Researcher: What is the starting design, and how does it sit on its target?

Modeller: It is a 63-residue minibinder against the bacterial copper chaperone PCu(A)C. Every structure and binding outcome here is a computed prediction, with nothing measured in a lab.

Researcher: The target sequence is: MKNITRRLSYLVMLFALSGGLANAQGVKAGDIVITQAWSRATPAGAKVAGGYLTIENKGTAPDRLISGSGDIAGKLEIHEMAMNNGVMTMRALDKGLSIEPGKTVKLAPGGNHLMLMDLKQPFKEGDKVPVTLQFEKAGKVTLSLDVQSVGAKGPAGADKK

The starting binder is: ENYMPKFEMTEKEARKDAKKFFKILQKIKKGKKLSKKEKKLFVKLYFNSDMLLPFIDELDKEQ

Here is the predicted structure of the unmutated complex.
Amino acid sequence: MKNITRRLSYLVMLFALSGGLANAQGVKAGDIVITQAWSRATPAGAKVAGGYLTIENKGTAPDRLISGSGDIAGKLEIHEMAMNNGVMTMRALDKGLSIEPGKTVKLAPGGNHLMLMDLKQPFKEGDKVPVTLQFEKAGKVTLSLDVQSVGAKGPAGADKK
Amino acid sequence: ENYMPKFEMTEKEARKDAKKFFKILQKIKKGKKLSKKEKKLFVKLYFNSDMLLPFIDELDKEQ
């Protein structure tokens, strides 16, 4: 009886750790893990779209997201959002986005985000949009943005609840 | 020029634009046709949508 209880505890711990593997959306490169990559459908005539994702640095040294690209866009920028004295500002991060060791950085609507510009085609809900991100240490990481509805607030499943 | 390297908006302006954007989003969700003026406005607001989305999220929760 006692051995069964200890093994169940280990299984619960292993299951909790394995939960990340069940998220087939994760992409790894070196110490960088990217999850929950998504975007929003675009209106007719729009030439820009946002890109959102979560970046974890599991390493012991800092890394930096320097740039990105995607065939569907003429340009991809990394943008920051800041609020000062009731004024919001948005600007490109010319020096990229730092991810400190052991830290997670979330790119989300209303925060830091990817901006895909000069779109060659609109994003339609259900599309998967390939992008390549360039990290200073981890190198290139290719992943797909899962396109949600035009009014989506989060990745797949967030809207449907 | 169109890099959007620095763009500023007060909270008051963002809330005003978010209401306009939200109304357009509701029309699209229902499959309704946008006017020529609404189509132009939608694209302009979409460029700034990341500044608007926190306030759109508030409006959406009020439905």

Where do they meet?

Modeller: The binder's short strand and its flanking residues make backbone hydrogen bonds with target Gly86, Met88 and Met90. On the binder's second helix, Phe42 and Tyr46 lie against target loop residues Pro43 and Val150, Asp50 meets target strand residues Tyr52 and His113, and Asp57 and Asp60 form salt bridges with target Lys153. Each trial edits the best binder so far, called the reference.

Researcher: Could tyrosine in place of Ala14, with methionine in place of Tyr46, boost binding?

Modeller: No, predicted binding falls. Tyr46 hydrogen-bonds to the backbone of target Ala41, while Ala14, on the first helix, grazes target Met88. The variant cannot be placed reliably, so its contacts offer no explanation.

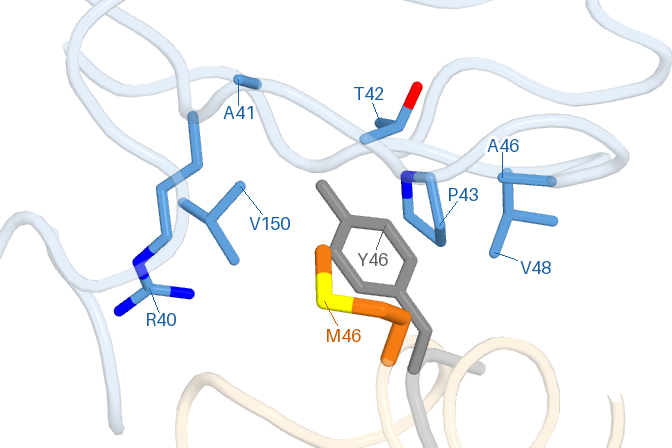
Methionine in place of Tyr46 near target Ala41 and Pro43, with the old side chain gray, the new orange and target residues blue. Only one of the repeated predictions is pictured each time, with dashes for its possible hydrogen bonds; the text follows the consensus of the predictions, so the two can differ.

Researcher: Rate proline in place of Glu11, with phenylalanine in place of Tyr46: helps, hurts or neutral?

Modeller: Neutral, as predicted. Position 11 loses its backbone bond to target Gly86, and position 46 its bond to target Ala41. Phenylalanine still covers target Thr42, Pro43 and Val150, suggesting the ring matters more than the hydroxyl.

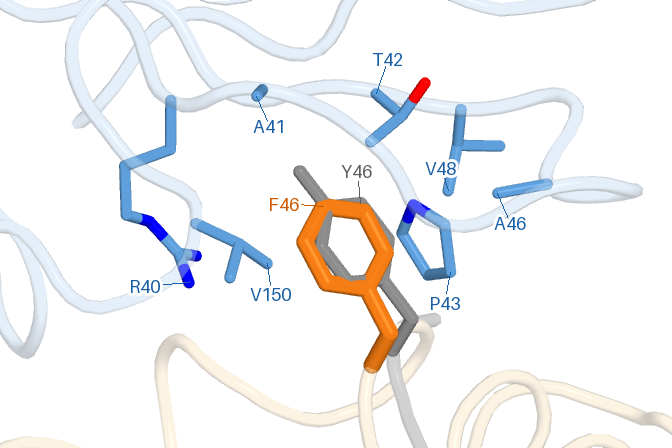
Phenylalanine in place of Tyr46, near target Thr42, Pro43 and Val150.

Researcher: Would proline in place of Phe7, with glutamine in place of Leu53, tighten or loosen the grip?

Modeller: Tighten it greatly in the prediction, making this the reference. Pro7 keeps the backbone bond to target Met90 and may stiffen the binder's loop, where Pro5 now meets target Met115. On the second helix, Gln53 hydrogen-bonds to target Arg40, which leucine only leans against, though binder Ser49 loses its bond to that arginine. Neither edit can take sole credit.

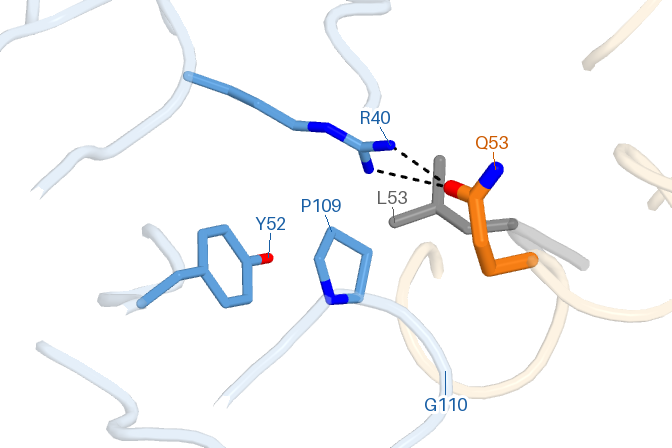
Glutamine in place of Leu53, near target Arg40, Pro109 and Gly110.

Researcher: Could aspartate in place of Asn2, with phenylalanine in place of Tyr46, strengthen binding?

Modeller: No, it is expected to stay level. Loop position 2 has no lasting contact either way. Phe46 gives up the hydrogen bond and some packing but stays on target Thr42 and Pro43, again suggesting a dispensable hydroxyl.

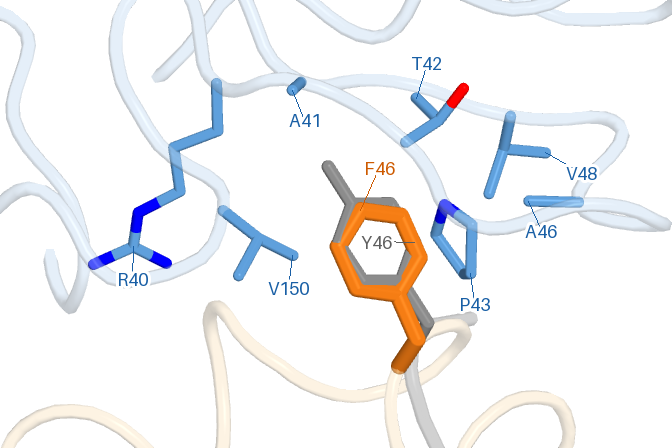
Phenylalanine in place of Tyr46, near target Ala41, Thr42 and Pro43.

Researcher: How do glycine in place of Phe42 and alanine in place of Asp50 rate?

Modeller: They hurt predicted binding badly. Glycine removes the ring covering target Pro43 and Val150 and may destabilize the helix. Alanine loses the hydrogen bond to target Tyr52 and only brushes target His113. Either loss could be responsible.

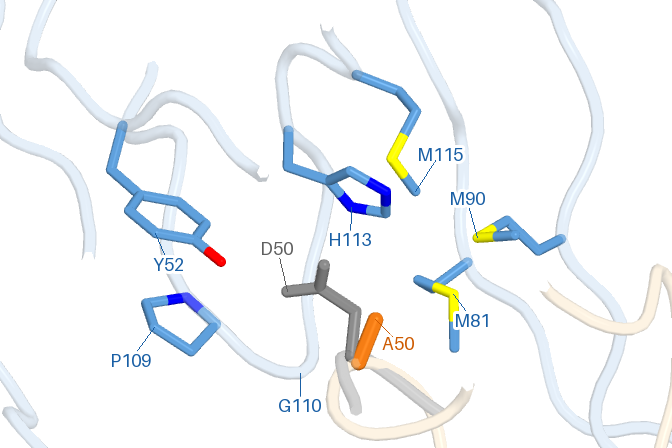
Alanine in place of Asp50, near target Tyr52 and His113.

Researcher: Would asparagine in place of Phe47, with tyrosine in place of Gln53, tighten or loosen the hold?

Modeller: Neither, by prediction. Asn47 keeps the contact with target Val48 and adds a hydrogen bond to the backbone of target Lys47. Tyr53 still bonds to target Arg40, trading packing on target Pro109 and Gly110 for a bond to the backbone of target Val150.

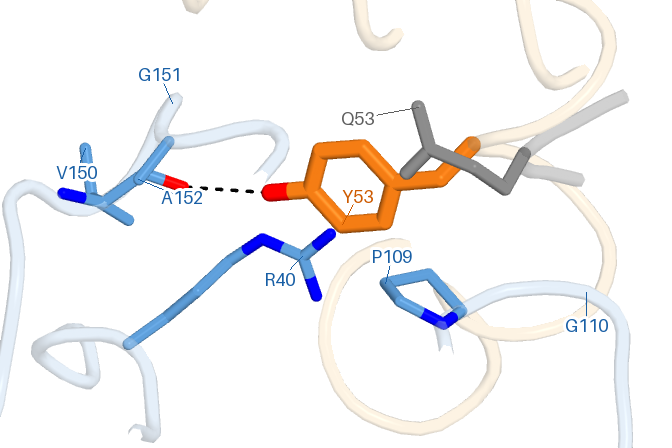
Tyrosine in place of Gln53, near target Arg40 and Val150.

Researcher: Could methionine in place of Tyr46, with valine in place of Gln53, improve binding?

Modeller: No, computed binding drops sharply. No dependable bound arrangement emerges to explain it, though methionine lacks the ring that rests on target Pro43, and valine's side chain cannot hydrogen-bond to target Arg40.

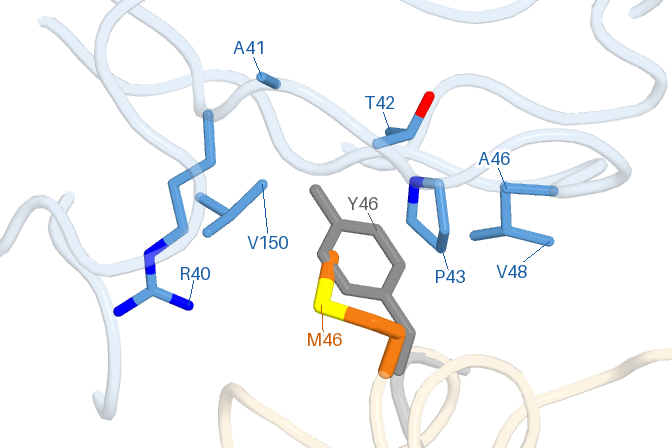
Methionine in place of Tyr46, near target Thr42, Pro43 and Val150.

Researcher: Do leucine in place of Ala14 and tyrosine in place of Phe21 help or hurt?

Modeller: They help in the prediction, and both enter the reference. On the first helix, Leu14 settles against target Met88, which alanine scarcely reaches, and Tyr21 gains a faint contact with target Val150. Better hydrophobic filling beside the methionine is plausible, but neither edit is isolated.

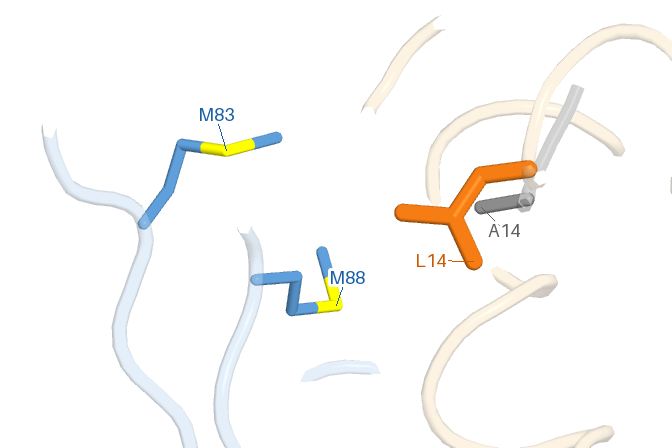
Leucine in place of Ala14, near target Met83 and Met88.

Researcher: Would threonine in place of Asp50, with tyrosine in place of Phe55, tighten or loosen the grip?

Modeller: Loosen it greatly, as modelled. Thr50 keeps the hydrogen bonds to target Tyr52 and Gly110, but shifts packing from that tyrosine to target Pro109. Further along the helix, Tyr55 only skims target Met83, where phenylalanine sits snugly. These modest changes don't fully explain so large a drop.

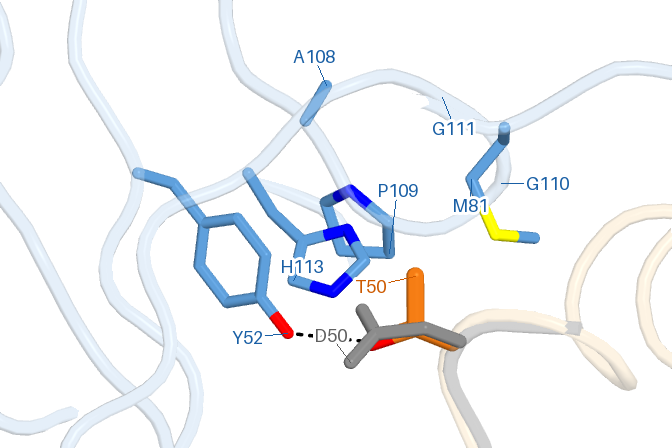
Threonine in place of Asp50, near target Tyr52, Pro109 and His113.

Researcher: Could histidine in place of Leu25, with glutamine in place of Asp57, boost binding?

Modeller: No, predicted binding is far weaker. His25 retains the first helix's contact with target Gly151, but binder Ile28 comes off target Val150. Uncharged Gln57 loses the salt bridge to target Lys153, which may account for part of the cost.

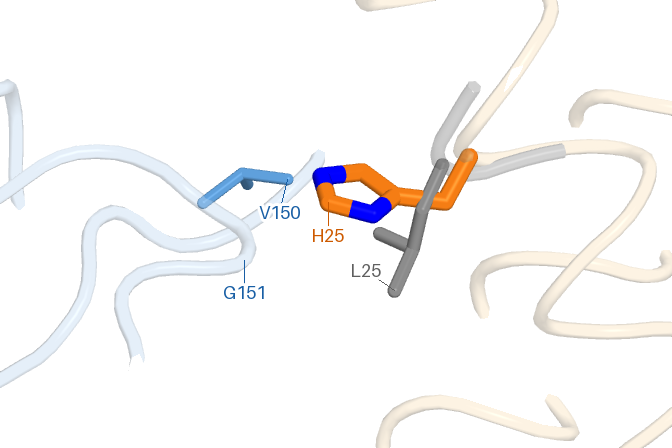
Histidine in place of Leu25, near target Val150 and Gly151.

Researcher: Rate leucine in place of Asp50, with tyrosine in place of Gln53.

Modeller: The pair hurts computed binding severely. Leu50 reaches target Met115 but loses the hydrogen bonds to target Tyr52 and Gly110. Tyr53 bonds to the backbone of target Val150 instead of to target Arg40, and binder Asp57 loses its salt bridge. The added packing apparently cannot cover these polar losses.

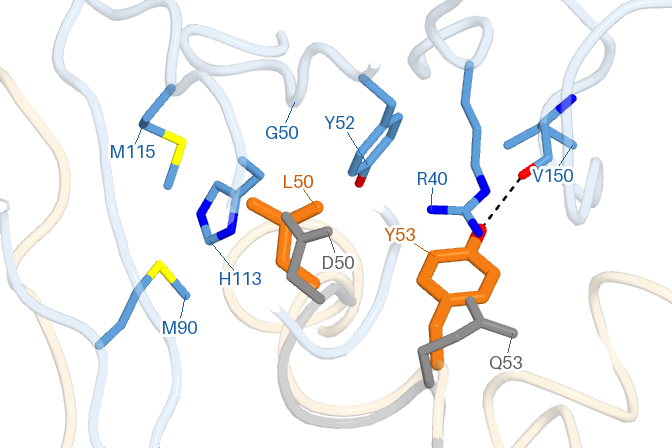
Leucine in place of Asp50 and tyrosine in place of Gln53, near target Arg40, Tyr52 and Met115.

Researcher: Would glycine in place of Asp50, again with tyrosine in place of Gln53, tighten or loosen the hold?

Modeller: Loosen it greatly, by prediction. Glycine keeps only the backbone bond to target Gly110, having no side chain for target Tyr52 and His113. Tyr53 rests on target Arg40 without glutamine's hydrogen bond, so both edits may contribute.

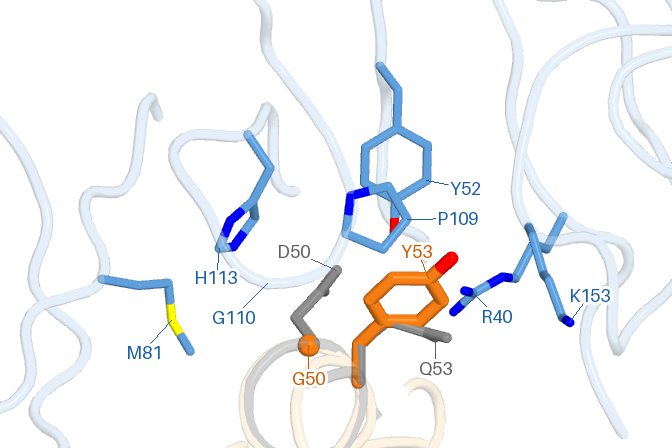
Glycine in place of Asp50 and tyrosine in place of Gln53, near target Arg40, Tyr52 and Gly110.

Researcher: Could leucine in place of Met4, with tyrosine in place of Phe55, strengthen binding?

Modeller: No, it is expected to weaken. Leu4 gains just a glancing contact with target Met117. Tyr55 again draws back from target Met83, hinting that a hydroxyl suits this methionine patch poorly.

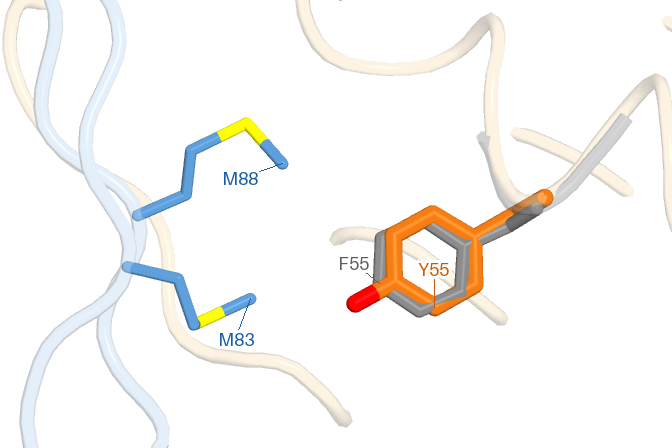
Tyrosine in place of Phe55, near target Met83 and Met88.

Researcher: Are tyrosine in place of Leu25 and glutamate in place of Asp57 helpful, harmful or neutral?

Modeller: Harmful, as modelled. Tyr25 gains contact with target Val150 while binder Ile28 loses it. Glu57 keeps the negative charge yet misses target Lys153, suggesting the salt bridge also depends on side-chain length.

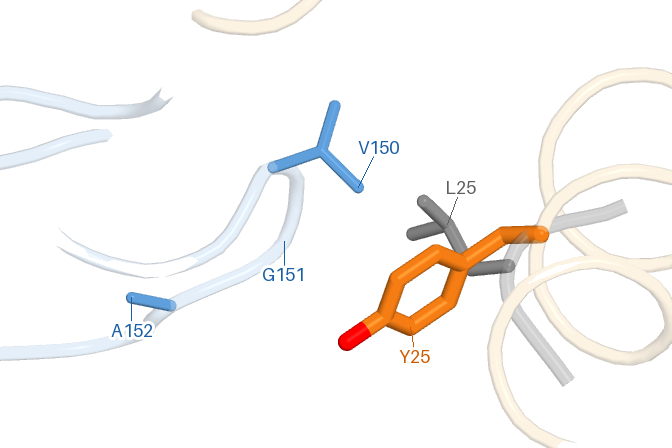
Tyrosine in place of Leu25, near target Val150 and Gly151.

Researcher: Would leucine in place of Glu8, with phenylalanine in place of Asp50, tighten or loosen the grip?

Modeller: Loosen it, in the prediction. On the binder's strand, Leu8 preserves the contacts with target Val87 and Thr89. Phe50 spreads toward target Val48 and Met115 but forfeits the bonds to target Tyr52 and Gly110, making it the likelier cause.

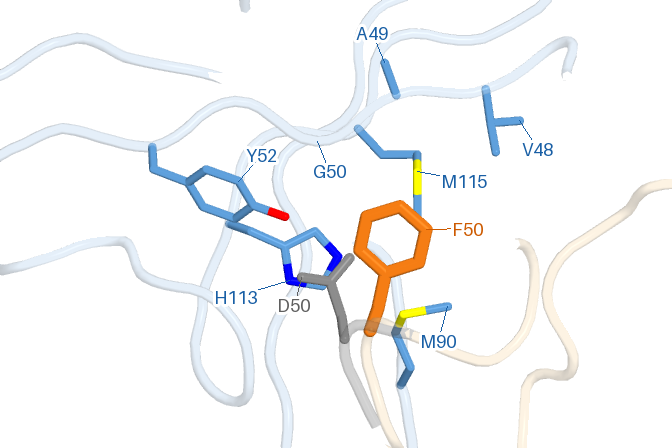
Phenylalanine in place of Asp50, near target Val48, His113 and Met115.

Researcher: Could alanine in place of Phe47, with isoleucine in place of Asp50, boost binding?

Modeller: Yes, predicted binding improves, and this becomes the reference. Ile50 loses aspartate's side-chain hydrogen bond but nestles against target Tyr52, Pro109, His113 and Met115, keeping the backbone bond to target Gly110. Ala47 largely vacates target Val48, which binder Met4 and Pro5 now cover. The gain could come from isoleucine's fit, room for that loop, or both.

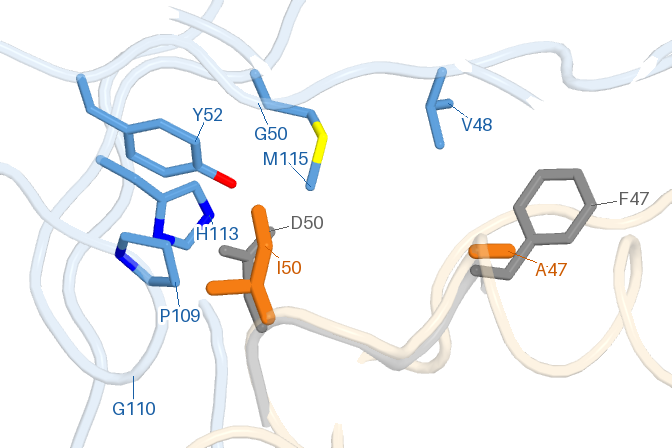
Isoleucine in place of Asp50 and alanine in place of Phe47, near target Val48, Tyr52 and His113.

Researcher: Rate phenylalanine in place of both Tyr21 and Leu25.

Modeller: That hurts modelled binding. Position 21 loses its light touch on target Val150. Phe25 presses more closely than leucine on target Val150 and Gly151, but binder Ile28 loses its contact with that valine, so the ring may be displacing a useful neighbour.

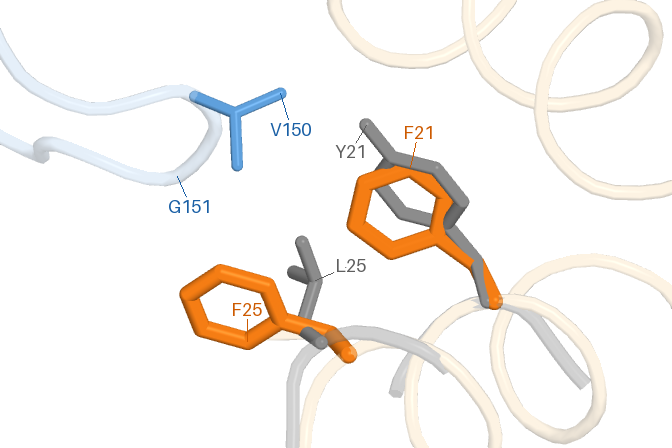
Phenylalanine in place of Leu25 and Tyr21, near target Val150 and Gly151.

Researcher: Would threonine in place of Lys6, with leucine in place of Thr10, tighten or loosen the hold?

Modeller: Loosen it, as computed. Leu10 sits more fully on target Val87, but position 6 loses a faint contact with target Met90. Binder Met4 and Pro5 leave target Val48, and Pro5 also leaves target Met115, so the loop's displacement may outweigh the strand's gain.

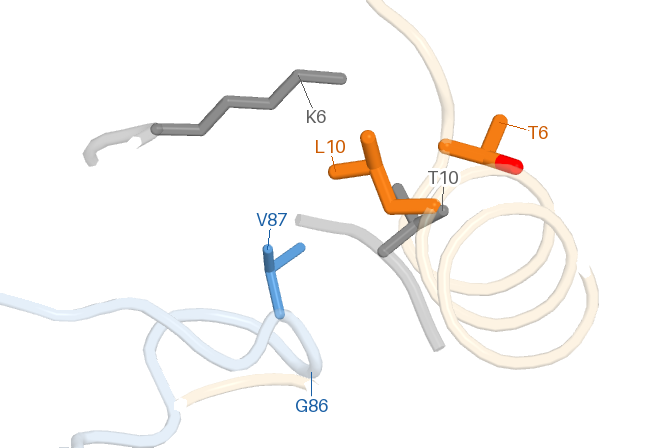
Leucine in place of Thr10 and threonine in place of Lys6, with target Gly86 and Val87.

Researcher: Which design ranks best overall?

Modeller: The one carrying Pro7, Leu14, Tyr21, Ala47, Ile50 and Gln53, predicted to bind far better than the start, with a confidently modelled interface. Its sequence is: ENYMPKPEMTEKELRKDAKKYFKILQKIKKGKKLSKKEKKLFVKLYANSIMLQPFIDELDKEQ

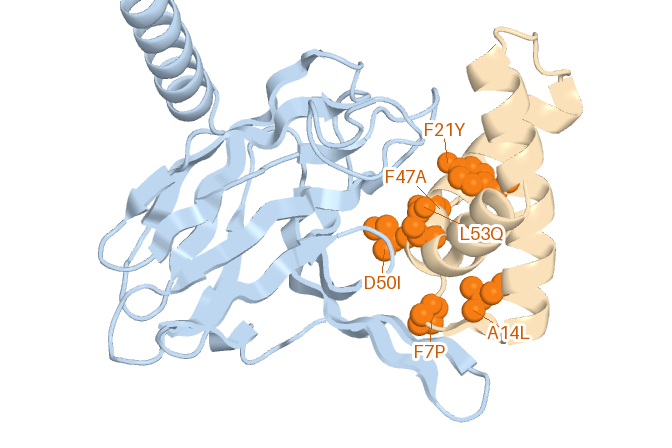
The final complex, with the target pale blue, the binder pale orange and side chains that differ from the start as orange spheres.

Researcher: What does this target want from a binder?

Modeller: Because the edits come in pairs, single-position preferences are inferences. The predictions favor backbone pairing with target Gly86, Met88 and Met90, with proline at binder position 7 and hydrophobic binder Leu14 and Met51 against target Met88. They favor aromatic rings at binder positions 42 and 46 over target Pro43 and Val150, a hydrogen-bonding side chain at 53 for target Arg40, and aspartates at 57 and 60 facing target Lys153.

At binder position 50 they favor isoleucine, alongside alanine at 47. Hydrophobicity alone seems insufficient, since isoleucine is the only replacement tried that both reaches target Met115 and keeps the backbone bond to target Gly110. Designs with alanine, glycine, threonine, leucine or phenylalanine there all rank lower. The predictions also favor avoiding methionine at binder position 46, rings at 25, tyrosine at 55, and edits that pull binder Met4 and Pro5 off the target.